# Substitutions in a minibinder against co-chaperone p23

The target was the co-chaperone protein p23 from Mesangiospermae.

Target sequence: MSRHPEVKWAQRTDKVFITVLLPDSKNAKVNLDPEGVFTFSANAGADNNLYELKLDLHDKVNVEESKINYGVRSIFCILEKAEKVWWKKLLRGDVKPPHYVKVDWDKWVDEDEESGQEVTKPDANKAEGDAKPEQAAGTSEK

Starting minibinder sequence: SNEEEAEIERAVRKFERGFEQIKESFLDRLENIKDEEEKERIIEEYVDDYLRAQGAKYYEKAKKRILERLRKRVEEELEKRRAQ

All structures and binding outcomes described here were computational predictions, and none came from an assay.

1. E to K at position 24 yielded a binder predicted to grip the target far less firmly than the starting design. In the binder's first helix, E24 had rested against target K96, and with lysine there no reliable pose emerged. Setting one positive charge against another was the likely problem. The starting design remained the incumbent.

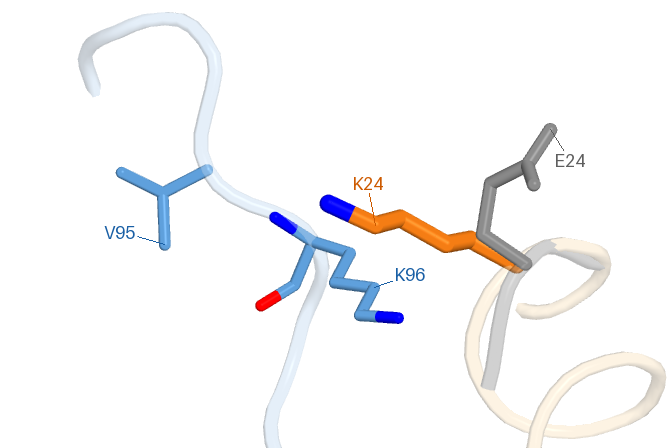
E to K at position 24, overlaid on the earlier pose, with the old side chain gray, the new one orange and target V95 and K96 blue. In every panel, a dashed line is a polar contact in that particular model; a bond that most other predictions lack is treated as absent in the text.

2. Following R to K at position 17, predicted binding was enhanced. Like the arginine, this first-helix lysine lay against target D110 and formed a salt bridge with it. Elsewhere, binder R13 gained a salt bridge to target D110, and binder Q21 came into contact with target V103. The benefit may have come from letting those neighbours settle. The K17 variant became the incumbent.

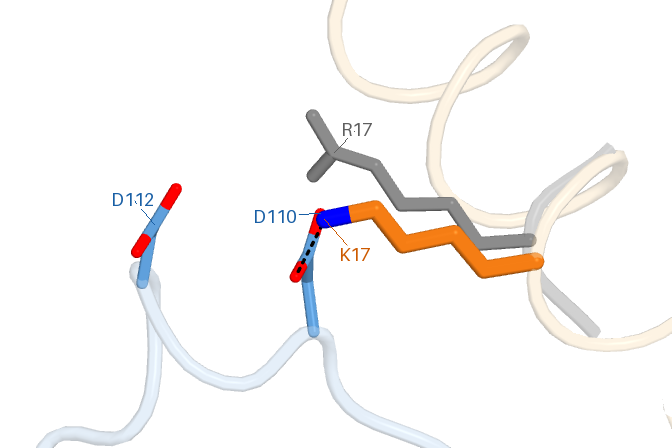
R to K at position 17, with target D110 and D112.

3. With Q to V at position 54, modelled binding weakened sharply. From the binder's second helix, Q54 had hydrogen-bonded to the backbone of target W105 and W108. A valine side chain cannot make such bonds, which probably explained why the variant had no dependable placement on the target.

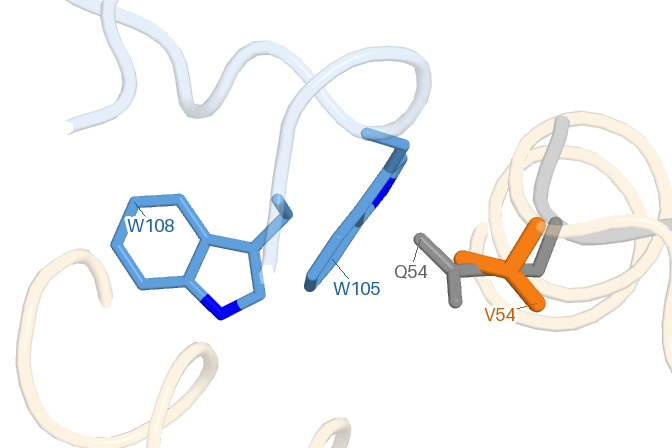
Q to V at position 54, overlaid on the earlier pose beside target W105 and W108.

4. My read on G to E at position 18 was a large loss in predicted affinity. This first-helix glycine had only grazed target V103, W105 and W108, and the glutamate variant found no convincing pose. I inferred that the helix passed too close to this largely hydrophobic surface to accommodate a sizeable side chain, particularly a charged one.

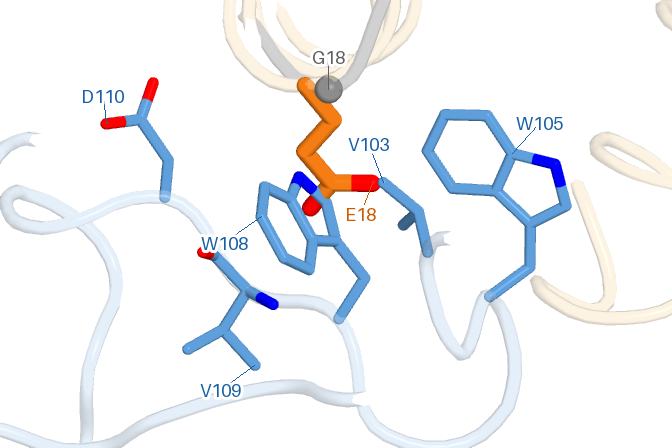
G to E at position 18, overlaid on the earlier pose near target V103, W105 and W108.

5. R to E at position 13 gave a binder expected to hold the target much less firmly than the incumbent. The salt bridge from this first-helix arginine to target D110 disappeared, and the glutamate found no lasting partner, plausibly because the acidic surface repelled it. Binder K14 gained a hydrogen bond to the backbone of target W108, but binder Q21 lost contact with target V103.

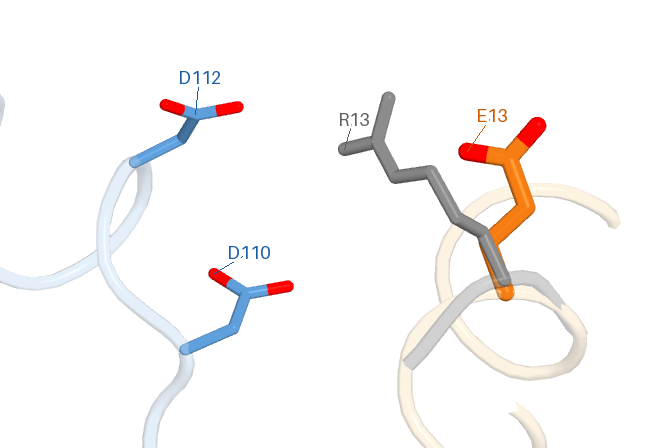
R to E at position 13, with target D110 and D112.

6. Following F to V at position 19, computed binding was greatly reduced. Both side chains merely brushed target W105, so direct contact did not explain the loss. Binder K17 gained a salt bridge to target D112, while binder R13 and Q21 lost their respective contacts with target D110 and V103. The phenylalanine may have helped position the first helix from within the binder.

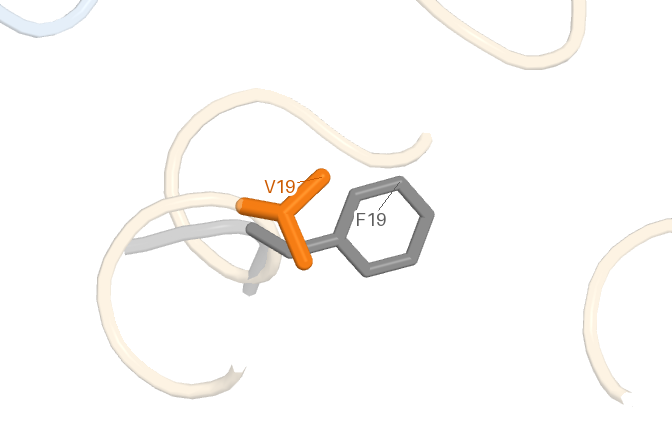
F to V at position 19, with no target residue near enough to draw.

7. With Q to V at position 21, predicted binding fell steeply. In the first helix, Q21 had nestled against target W9, V103 and W108 while hydrogen-bonding to the backbone of target K88. The variant could not be placed with confidence, presumably because valine offered neither the reach nor the polar tip of glutamine.

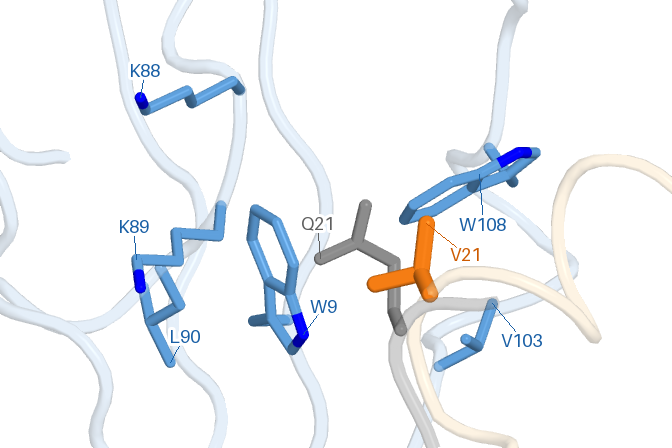
Q to V at position 21, among target W9, K88, V103 and W108.

8. I read G to L at position 18 as a major loss in modelled affinity. Leucine pressed against target W105, W108 and D110, where glycine had made hardly any contact, and the pose shifted. Binder Q21 and I22 made new contacts with target W108, and binder D28 paired with target K89. However, binder R13 lost target D110, and binder K14 lost target W108 and E113. The added bulk seemed to have levered the helix out of its better seating.

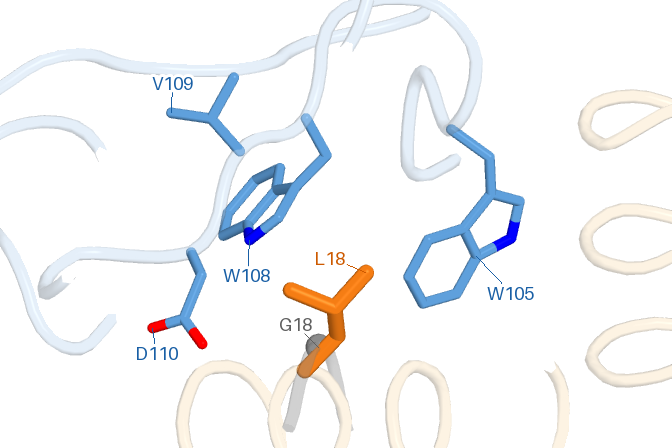
G to L at position 18, with the old binder overlaid on the new pose near target W105, W108 and D110.

9. K to F at position 14 produced a binder with a far weaker predicted grip than the incumbent. This first-helix lysine had lain along target W108 and formed a salt bridge with target E113. Phenylalanine gave no trustworthy pose, suggesting that a rigid, uncharged ring could not replace a flexible chain ending in a positive charge.

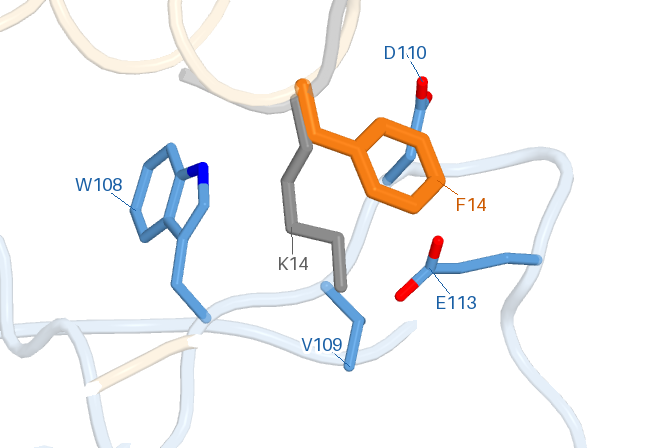
K to F at position 14, overlaid on the earlier pose near target W108 and E113.

10. Following Q to N at position 54, predicted binding was severely reduced. Asparagine kept the amide with which glutamine had bonded to the backbone of target W105 and W108, yet no reliable complex emerged. Being one methylene shorter, it probably could not bring that amide to the same place.

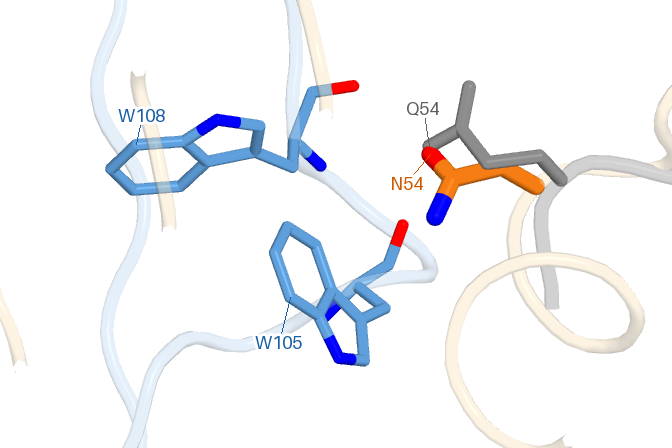
Q to N at position 54, overlaid on the earlier pose beside target W105 and W108.

11. With Q to I at position 54, computed binding weakened drastically. Isoleucine had no side-chain group to bond with the backbone of target W105 and W108, and the pose was uncertain. Together with valine and asparagine, it suggested that this site needed both length and polarity, however hydrophobic the neighbouring tryptophans looked.

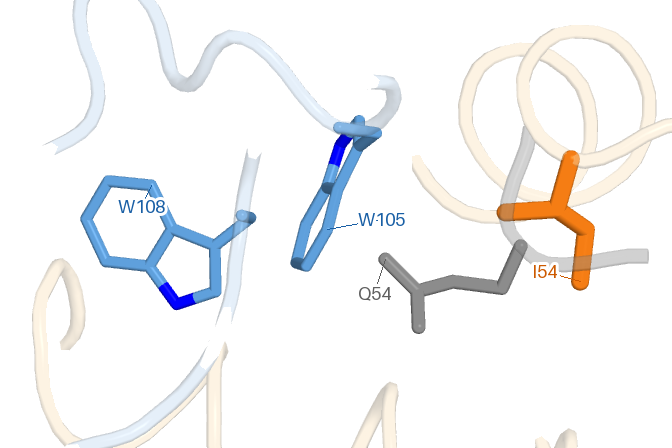
Q to I at position 54, with target W105 and W108.

12. My reading of Y to W at position 50 was a large drop in expected affinity. In the second helix, Y50 had leaned on target W105, and the tryptophan variant had no well-defined pose. Aromatic character alone was apparently insufficient, perhaps because the larger ring system did not fit the space.

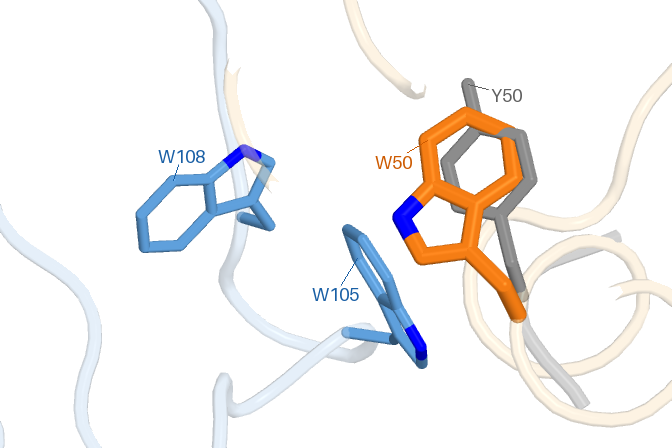
Y to W at position 50, overlaid on the earlier pose beside target W105 and W108.

13. Q to E at position 21 yielded a binder modelled as gripping much less firmly than the incumbent. Glutamine had fitted against target W9, V103 and W108, but the similarly shaped glutamate gave no credible pose. I suspected that it placed a charge in a sheltered spot while removing the hydrogen-bond donor for the backbone of target K88.

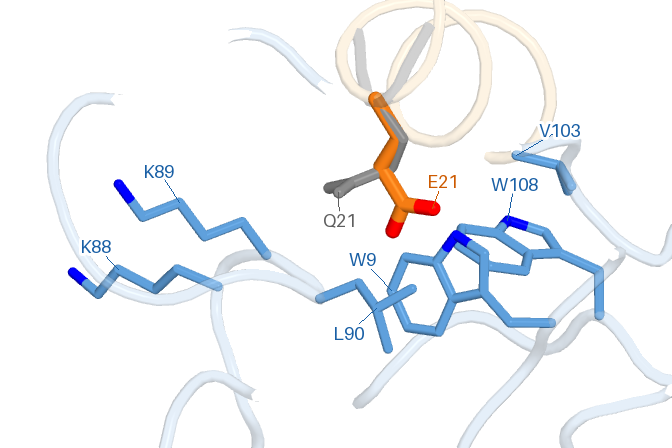
Q to E at position 21, overlaid on the earlier pose among target W9, K88, V103 and W108.

14. Following F to V at position 15, expected binding was much reduced. From the first helix, F15 had joined binder Y46, Y50 and A53 around target W105. With valine the placement became unreliable, probably because the smaller side chain left a gap in the pocket receiving that tryptophan.

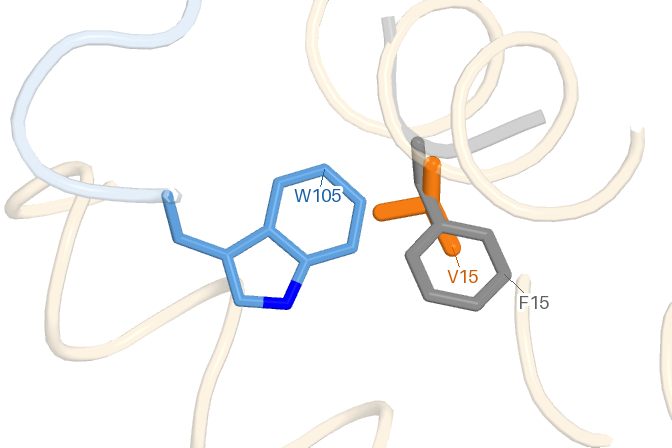
F to V at position 15, overlaid on the earlier pose beside target W105.

15. With K to H at position 14, predicted binding weakened greatly. Histidine touched target W108, V109 and D110 and hydrogen-bonded to the W108 backbone, but the salt bridge to target E113 was gone, and binder Q21 lost target V103. As with phenylalanine, the missing positive charge was a plausible cause, and the new contacts did not compensate.

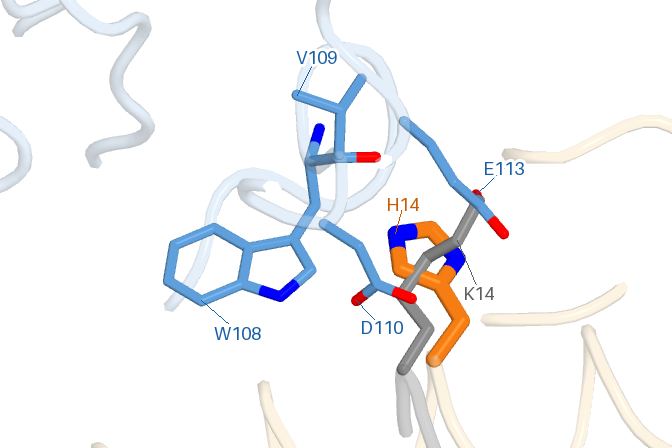
K to H at position 14, with target W108, V109, D110 and E113.

16. My read on K to Y at position 17 was a gain in predicted affinity. Tyrosine gave up the salt bridge to target D110 but still lay against that residue, and it added contacts with target W86 and W108 and a hydrogen bond to target Q11. A ring that met the tryptophans while presenting a hydroxyl seemed worth more here than a charge. This variant became the incumbent.

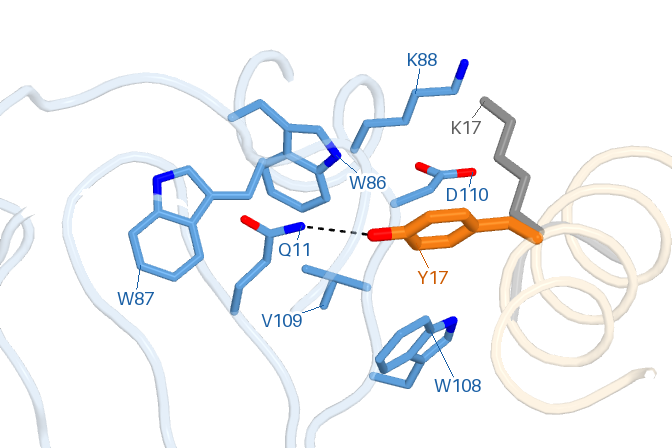
K to Y at position 17, among target Q11, W86, W108 and D110.

17. Q to W at position 21 left a binder predicted to hold on far less firmly than the new incumbent. Glutamine had still sat against target W9, V103 and W108, bonded to the backbone of target K88, whereas tryptophan gave no secure pose. The indole was probably too bulky for the site and unable to reproduce that bond.

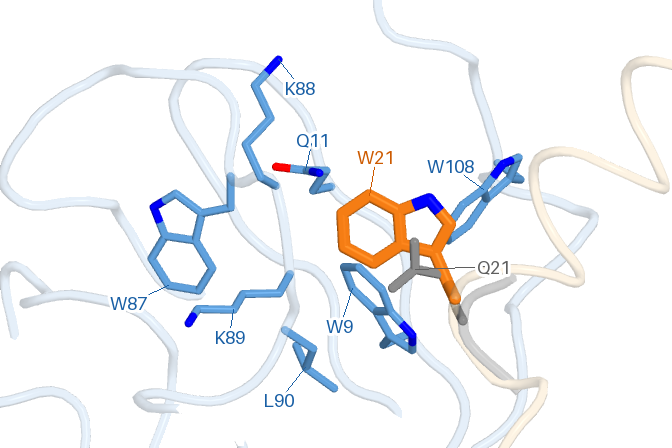
Q to W at position 21, near target W9, K88 and W108.

18. Following Y to Q at position 17, modelled binding was reduced. Glutamine kept the contact with target D110 but lost target W86 and W108, along with the hydrogen bond to target Q11. Polarity without the ring appeared to be insufficient, and the incumbent kept its tyrosine.

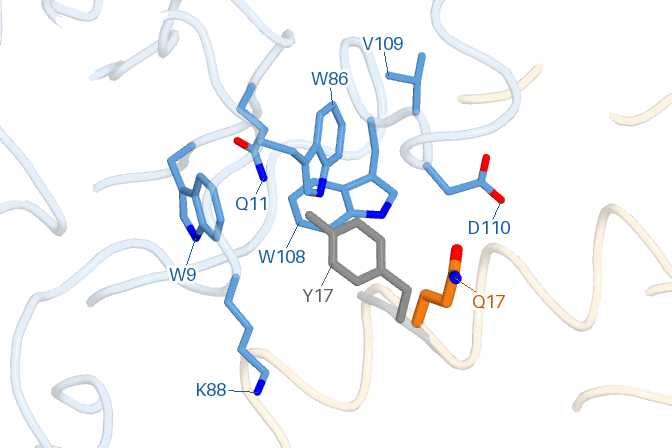
Y to Q at position 17, among target Q11, W86, W108 and D110.

The best design was variant 16, whose predicted binding was far better than that of the start and whose interface was modelled with confidence. Its only net substitution was R to Y at position 17, reached by way of lysine.

Final sequence: SNEEEAEIERAVRKFEYGFEQIKESFLDRLENIKDEEEKERIIEEYVDDYLRAQGAKYYEKAKKRILERLRKRVEEELEKRRAQ

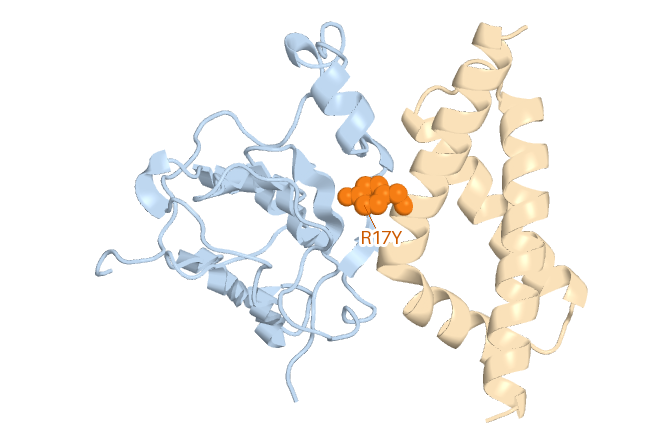
The final complex, with the target pale blue, the binder pale orange and the side chain that differs from the start shown as orange spheres.

The predictions favored a binder fitted closely around target W105 and W108. Binder F15, Y46, Y50 and A53 surrounded the first of these, and neither shrinking F15 nor enlarging Y50 was tolerated, while the other two went untested. Glutamine was preferred at binder positions 21 and 54, apparently because a neutral amide of that length could reach the target backbone. At position 17, tyrosine was the best residue tried, combining aromatic contact with target W86 and W108 and a hydrogen bond to target Q11.

Around that core, the predictions favored complementary charges, with binder R13 and K14 facing the acidic stretch of target D110, D112 and E113, and binder E24 beside target K96. They also favored keeping binder G18 and F19, although both made little direct contact. The changes to avoid were reversing or removing those charges, adding bulk at position 18, trimming the phenylalanines at 15 and 19, and replacing either glutamine, even with a close chemical relative.